# Mutations in a minibinder against archaeal SBDS

A tryptophan on a β-strand was the most distinctive residue of the site on the target, the archaeal ribosome assembly factor SBDS. A loop and a short helix lay beside it. The structures and outcomes described here were computed, and none has been measured in the laboratory.

Target sequence: MSQRYTVARMTHEGEHFEILVKPEPALSYRLGKVASISEVLVTDTVFTDASKGTKPSEDKLRKAFGTTDSLKIASTILKRGVLQLTTEQRRQLIEDKRKQIISFVSRHCIDPKTSLPHPPLRIEQAMEQIRYSIDPFKGVEEQAREVIKLLRPILPVKMEQVSVAVRIPPEYAGKVYGTVKGFGAIKREEWRTDGSWFAVVEMPAGLYGPFLEKLGEMTRGNLESKLV

Starting binder, 91 residues: MSEEERDEEERERLYREYRRYIRYFRRRIERLPDTPQSRELFRIYDLWERAGEEYFDDDDIENEFIKRFVRSMYRNLKELLMEVFESFDLD

This is the structural model for those sequences.
């Protein structure tokens, strides 16, 4: 069941300021996906207590926000204050963050025994066994590192770099160079006698698959590669 | 001077250096007797020249790549040219 409205609030020197907002537009606005504050607000009114309808004085608004413009104040509260999420919004944000964490682990970690990434489904199943509390507003990398520590007893994982050797025919070498540099650090390069370009590129293990896919596309399959 | 202007000046400088090397090797290769070794050297020279002309004609290819290509071309062709000269001395 979705709520028709929710509250965003800020506190300044012991004084509370609240606005009534539409839950989905408010979250989208805070995330930078919606530019119009008017589509977000239930009313243009700033409250000290929205449930009672209590309003702050103009002096308190100026003191806290530097203005009495209710739309500017509402934007500040919505972007920088505490947004009360609905139960469904919280659940969805946590699930979205969970998927991002799984993707991070899949892209940046390997099975130490095989030197290959675990499939995302395998990581997802292992995550269901650990009781990590996902914070929907905390960074993906920070939480993923914590998750990796908890996963190790259940699913062997290691954050690892791989080295990939590629040989690119001369007609493609100049075109792929920037892309190769974007995926990782070129540790060694040389031109073969026939003018083909050879490179050893170090990258996060989870980028190996996307790297080969992109280079294959750019060279129309005319490349040689080997995991070193 | 802007970043783009500095890159363009560097590319022109690299092209002049590349052209100097190409002319240097062509002149020497053309003077070689017609042998299997000199024919192979010419074939390899031609591969490097064709690649180089393509790279300089493509504005999207980075100057850092071209710089390394030119340096590598010089080293490879010089080594091969010296090998061909040494083969004549053994005959």
């Amino acid at each position: 069941m979705s709520q028709r409205y929710t509250v965003a609030r800020m506190t300044h020197e012991g004084e509370h300021f609240e606005i009534l907002v539409k839950p989905e537009p408010a979250l989208s606005y805070r995330l930078g996906k919606v530019a119009s504050i008017s589509e977000v607000l239930v009313t243009d009114t700033v409250f000290t207590d929205a449930s009672k309808g209590t309003k702050p004085s103009e002096d308190k608004l100026r003191k806290a926000f530097g203005t009495t413009d209710s739309l500017k104040i509402a934007s500040t509260i919505l972007k920088r204050g505490v947004l009360q999420l609905t139960t469904e919004q919280r659940r969805q944000l946590i699930e979205d963050k969970r998927k991002q964490i799984i993707s991070f682990v899949s892209r940046h970690c390997i099975d130490p025994k095989t030197s290959l990434p675990h499939p995302p489904l395998r990581i997802e199943q292992a995550m269901e066994q650990i009781r990590y509390s996902i914070d929907p507003f905390k960074g993906v990398e920070e939480q993923a590192r914590e998750v990796i520590k908890l996963l190790r007893p259940i699913l062997p994982v290691k954050m690892e770099q791989v080295s990939v050797a590629v040989r690119i025919p001369p007609e493609y070498a100049g075109k792929v160079y920037g892309t190769v540099k974007g995926f990782g650090a070129i540790k060694r390069e040389e031109w073969r006698t026939d003018g083909s370009w050879f490179a050893v590129v170090e990258m996060p293990a989870g980028l190996y698959g996307p790297f080969l896919e992109k280079l294959g596309e750019m060279t129309r399959g005319n490349l040689e590669s080997k995991l070193v | 001077m802007s970043e783009e202007e500095r890159d363009e000046e560097e590319r022109e400088r690299l092209y002049r250096e590349y052209r100097r090397y190409i002319r240097y090797f062509r002149r020497r290769i053309e003077r070689l007797p017609d042998t299997p070794q000199s024919r192979e050297l010419f074939r390899i020279y031609d591969l490097w020249e064709r690649a180089g002309e393509e790279y300089f004609d493509d504005d999207d290819i980075e100057n850092e790549f071209i710089k390394r290509f030119v340096r590598s071309m010089y080293r490879n062709l010089k080594e091969l040219l010296m090998e061909v000269f040494e083969s004549f001395d053994l005959d």

Below, residues numbered 170 and higher belong to the target, and the rest to the binder. Binder helices 2 and 3 and their connecting loop faced the site, with Trp48, Phe65, Phe69 and Ser72 against target Trp191. Each variant was built from and compared with the working design, the best so far.

## Ile44Val/Glu54Leu

Ile44Val/Glu54Leu sharply decreased predicted affinity. In helix 2, Ile44 had rested on Thr193, while Glu54 grazed Glu171 and Lys175. The variant could not be placed reliably on the target. Shortening the isoleucine or removing an acid near Lys175 could have been responsible.

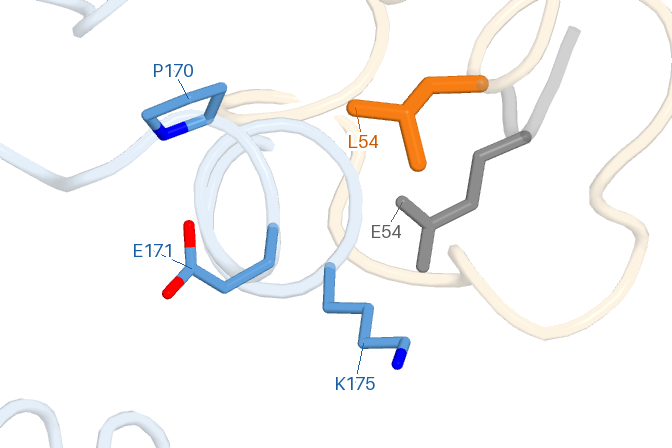
Glu54Leu overlaid on the earlier pose near Pro170, Glu171 and Lys175, with the old side chain gray, the new one orange and target residues blue. Each close-up shows one of several predicted models, with close polar atoms joined by dashes; the text follows the consensus of the predictions, so the two can differ.

## Glu62Ala/Phe65Leu

With Glu62Ala/Phe65Leu, the modelled interaction became much weaker, and no dependable pose emerged. Loop residue Glu62 had formed a salt bridge with Lys181. Phe65, in helix 3, had lain against Ala173, Gly174, Tyr177, Trp191 and Trp197, a broad surface that leucine would probably cover less fully.

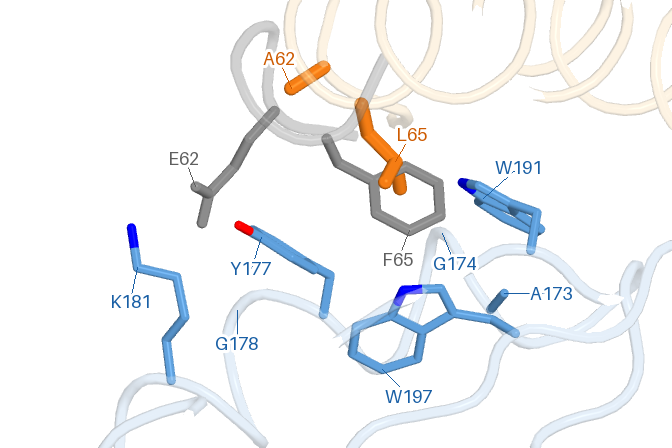
Phe65Leu and Glu62Ala among target Ala173, Gly174, Tyr177, Lys181, Trp191 and Trp197.

## Asn76Leu

Asn76Leu was predicted to strengthen binding greatly. The helix 3 asparagine had only brushed Trp191, whereas leucine packed against Thr193. A nonpolar side chain plausibly suited the threonine's methyl group better than an amide did. This variant became the working design.

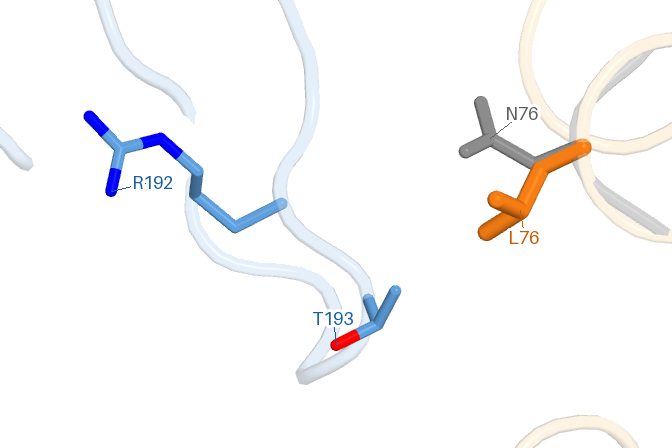
Asn76Leu beside target Arg192 and Thr193, with the old binder overlaid on the new pose.

## Tyr55Phe/Ser72Thr

Tyr55Phe/Ser72Thr scored far below the working design. Tyr55, in helix 2, had packed on Pro170 and hydrogen-bonded to its backbone, which phenylalanine's side chain cannot do. Threonine added a branch where Ser72 of helix 3 had met Trp191. The pose became uncertain, and either mutation may have contributed.

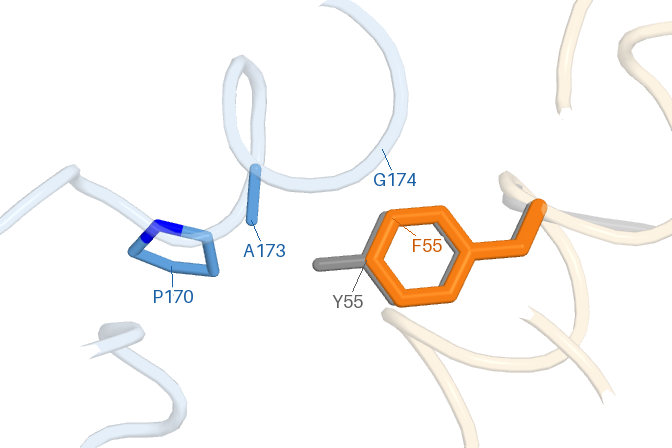
Tyr55Phe near target Pro170, Ala173 and Gly174.

## Ile44Leu/Tyr55Phe

Ile44Leu/Tyr55Phe was expected to reduce affinity substantially. Leu44 reached Asp194, where isoleucine had by now only skimmed Thr193. Phe55 lost the Pro170 hydrogen bond and lay against Gly174 and Trp191, while binder Arg68 shifted its packing from Trp191 to Glu189. The new contacts apparently did not compensate for those lost.

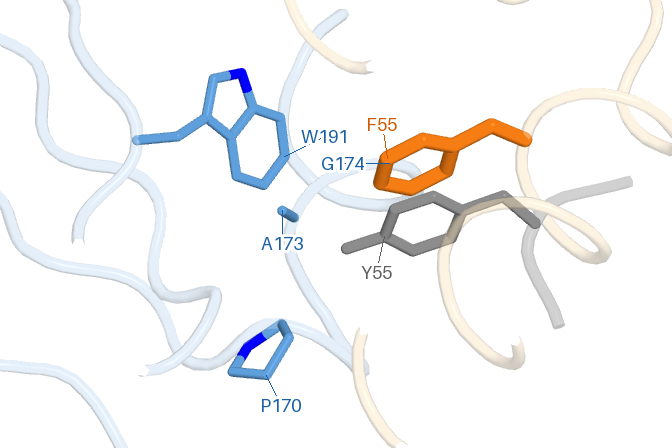
Tyr55Phe with target Pro170, Ala173, Gly174 and Trp191.

## Tyr21Asp/Trp48Phe

Predicted affinity increased with Tyr21Asp/Trp48Phe. Position 21, in helix 1, made no consistent target contact in either form. In helix 2, Phe48 retained tryptophan's packing on Trp191 and Gly195 but lost its hydrogen bond to the Thr193 backbone, and Leu47 regained a contact with Asp194 seen in the starting design. The smaller ring may have let the helix settle better, although its effect was not isolated. Both mutations were carried forward.

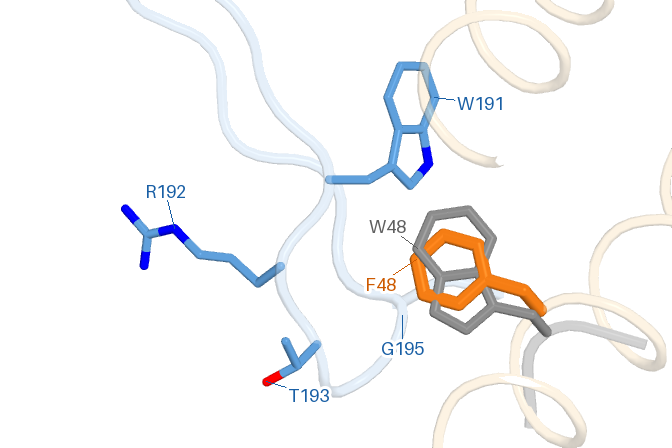
Trp48Phe beside target Trp191, Arg192, Thr193 and Gly195.

## Glu62Phe/Leu76Gln

Glu62Phe/Leu76Gln was predicted to weaken binding severely and left no trustworthy pose. Phenylalanine removed the charge that had paired with Lys181, and glutamine returned an amide to the position facing Thr193. The earlier gain from Asn76Leu suggested that losing the leucine accounted for part of the decline.

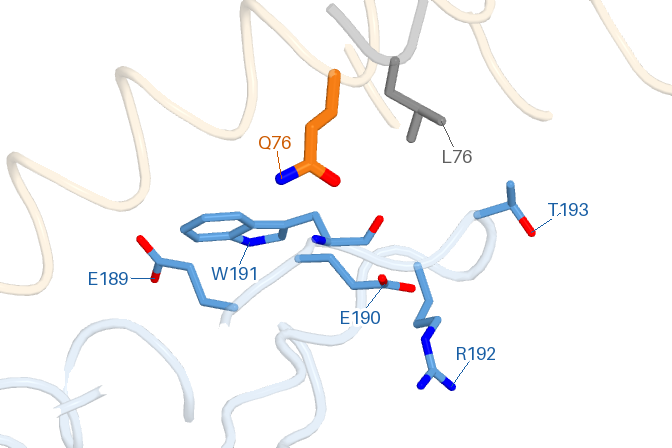
Leu76Gln overlaid on the earlier pose near target Trp191, Arg192 and Thr193.

## Phe48Trp/Leu80Tyr

The modelled interaction was far weaker after Phe48Trp/Leu80Tyr, and the binder's placement was unresolved. Phe48 had covered Trp191 and Gly195, while Leu80 in helix 3 had lightly touched Thr193. Because earlier designs had accommodated Trp48, the bulky tyrosine was the likelier source of disruption.

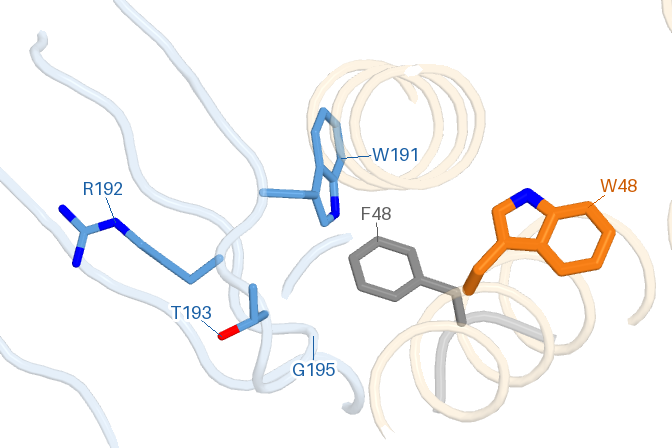
Phe48Trp overlaid on the earlier pose near target Trp191, Thr193 and Gly195.

## Phe48Ser/Asn63Pro

Phe48Ser/Asn63Pro produced a large decrease in predicted affinity. Serine did not maintain the ring's contacts with Trp191 and Gly195, and Leu76 came away from Thr193. Position 63 had no lasting target contact before or after, though proline could have altered the start of helix 3.

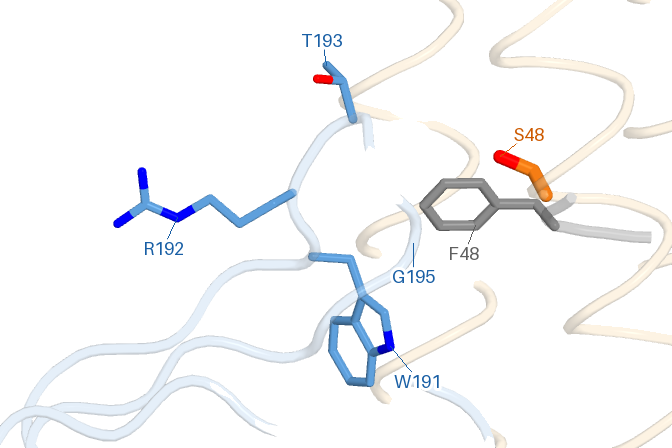
Phe48Ser near target Trp191, Thr193 and Gly195.

## Tyr55Phe/Leu80Ile

Tyr55Phe/Leu80Ile was expected to reduce affinity greatly. Ile80 remained as marginal to Thr193 as leucine had been, while Phe55 exchanged the Pro170 hydrogen bond for packing on Trp191. All three variants containing Tyr55Phe had now fallen steeply, implicating the hydroxyl, although each carried a second mutation.

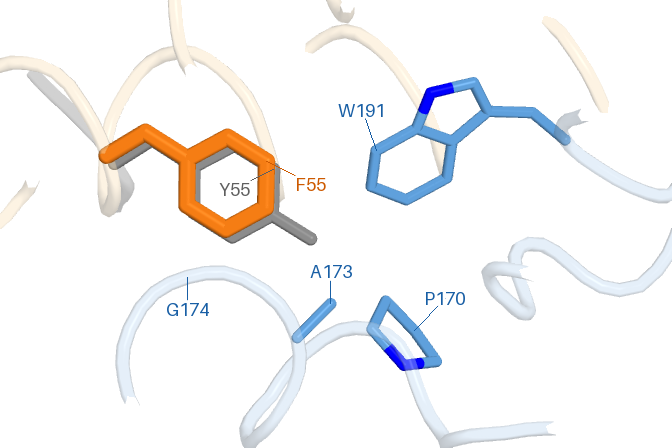
Tyr55Phe among target Pro170, Ala173, Gly174 and Trp191.

## Leu47Tyr/Ser72Leu

Leu47Tyr/Ser72Leu scored far below the working design. In helix 2, Tyr47 reached Pro170 and Gly195 instead of Asp194, and Leu72 added Glu189 to serine's contact with Trp191. However, Phe48 lost Gly195 and Arg68 lost Trp191, suggesting that the larger side chains displaced their neighbours.

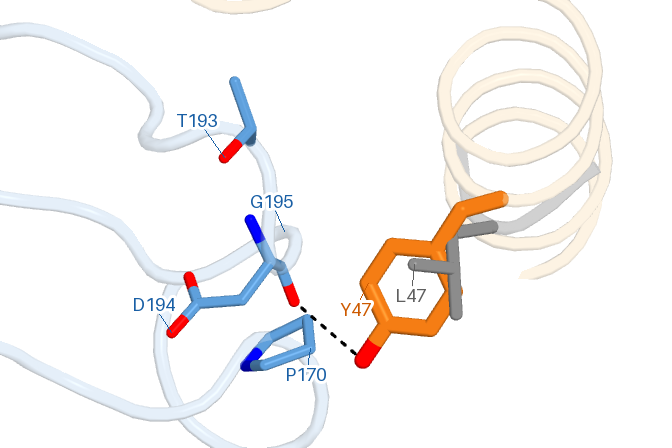
Leu47Tyr with target Pro170, Thr193, Asp194 and Gly195.

## Glu62Ile/Phe69Leu

For Glu62Ile/Phe69Leu, predicted affinity decreased steeply and no clear binding mode was found. Isoleucine could not form the Lys181 salt bridge, and leucine replaced a helix 3 ring that had lain on Trp191. As with the other Glu62 substitutions, the accompanying mutation prevented a firm attribution.

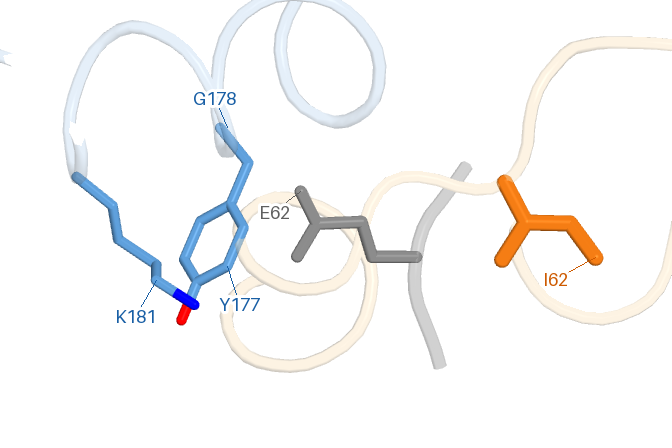
Glu62Ile overlaid on the earlier pose near target Tyr177, Gly178 and Lys181.

## Arg68Phe

Arg68Phe alone was predicted to weaken binding greatly. From helix 3, arginine had hydrogen-bonded to Tyr177, formed a salt bridge with Glu189, and packed against both and Trp191. Phenylalanine could supply neither polar interaction, which probably explained why the variant had no well-defined pose.

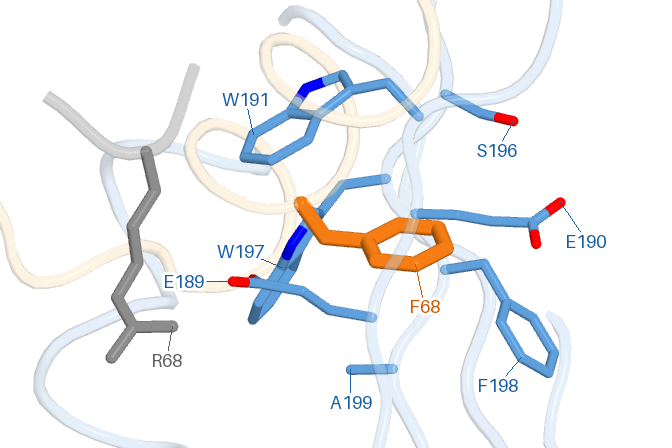
Arg68Phe overlaid on the earlier pose near target Glu189, Trp191 and Trp197.

## Phe48Gly

Phe48Gly made the modelled interaction weaker, though less drastically than Phe48Ser/Asn63Pro. Glycine scarcely reached Trp191 and lost Gly195, and Phe65 and Arg68 also left Trp191. Ile44 and Met73 moved against that tryptophan, and Arg43 hydrogen-bonded to the Thr193 backbone. This rearrangement may have partly offset the missing ring.

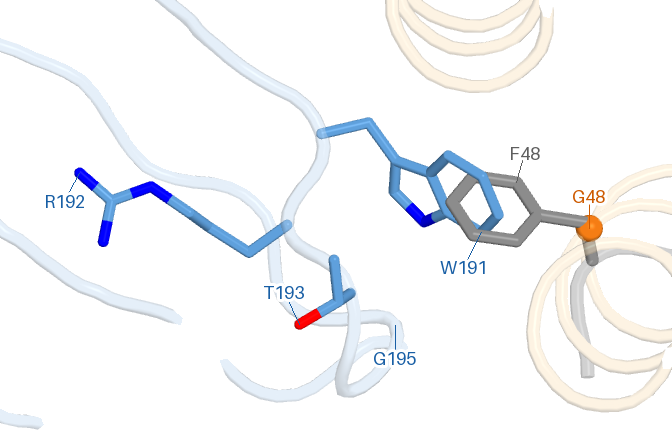
Phe48Gly beside target Trp191, Thr193 and Gly195.

## Ala51Met/Ser72Gly

Ala51Met/Ser72Gly was expected to enhance affinity. Ala51 in helix 2 had made no persistent target contact, whereas methionine extended to Pro170 and Gly195. Gly72 kept only a faint contact with Trp191. The flexible, nonpolar methionine plausibly filled unused space, and glycine may have eased the fit, but their contributions were not separated. Both entered the working design.

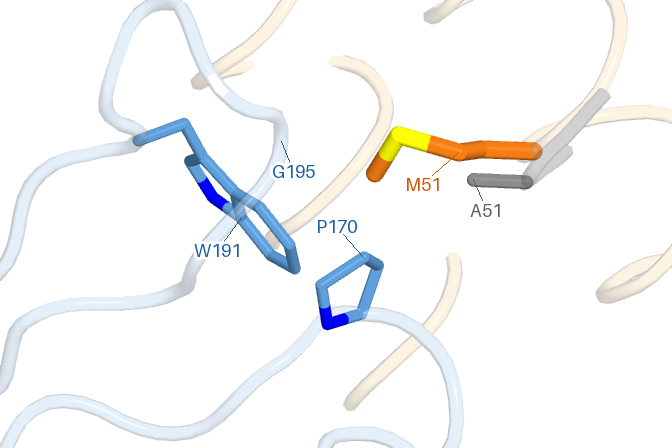
Ala51Met with target Pro170, Trp191 and Gly195.

## Asp58Asn

Asp58Asn left predicted affinity essentially unchanged. The loop aspartate had formed a salt bridge with Lys175, and asparagine made no steady contact. That ion pair evidently added little, perhaps because water competed for both charges. Asp58 was retained.

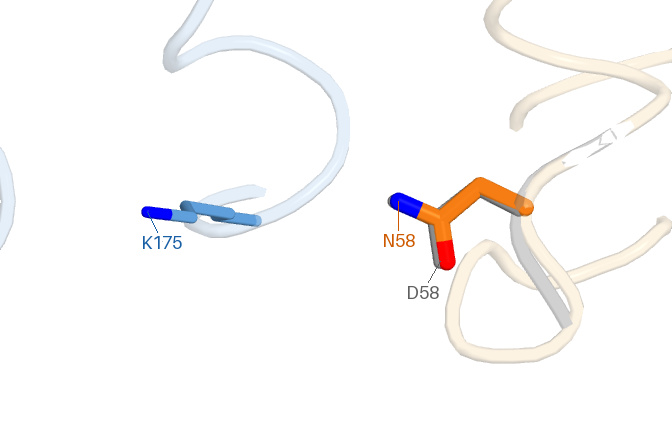
Asp58Asn near target Lys175.

## Final design and target preferences

The best design carried Tyr21Asp/Trp48Phe/Ala51Met/Ser72Gly/Asn76Leu. It scored far above the starting binder, and its interface was predicted with confidence.

Final sequence: MSEEERDEEERERLYREYRRDIRYFRRRIERLPDTPQSRELFRIYDLFERMGEEYFDDDDIENEFIKRFVRGMYRLLKELLMEVFESFDLD

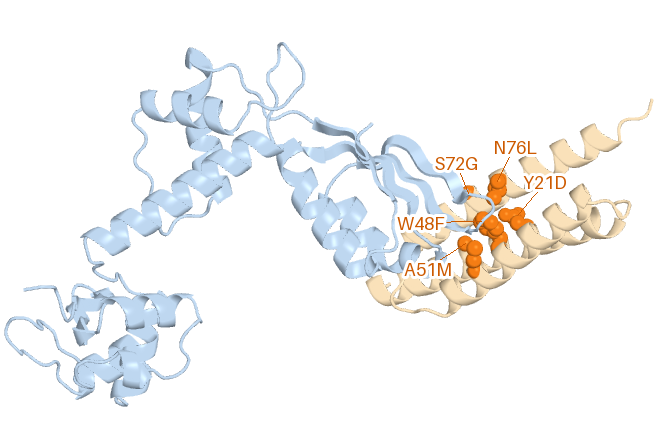
The final complex, with the target pale blue, the binder pale orange and side chains that differ from the start as orange spheres.

The predictions favored aromatic packing around target Trp191, supplied by binder Phe48, Phe65 and Phe69, although only position 48 was tested alone. They also favored nonpolar side chains beside this core: Leu76 against Thr193, and Met51 against Pro170 and Gly195.

Among polar residues, the clearest preference was for Arg68, which engaged Glu189 and Tyr177, followed by the Tyr55 hydroxyl at the Pro170 backbone. The charge of Asp58 appeared dispensable. Every variant replacing Glu62 scored much lower, but the final model placed it against Tyr177 without the Lys181 salt bridge, so its role remained uncertain.

The predictions argued against very small residues at position 48 and against removing the polar groups at 55 and 68. On the weaker evidence of paired mutations, they also disfavored leucine at 65 or 69 and added bulk at 47, 72 or 80.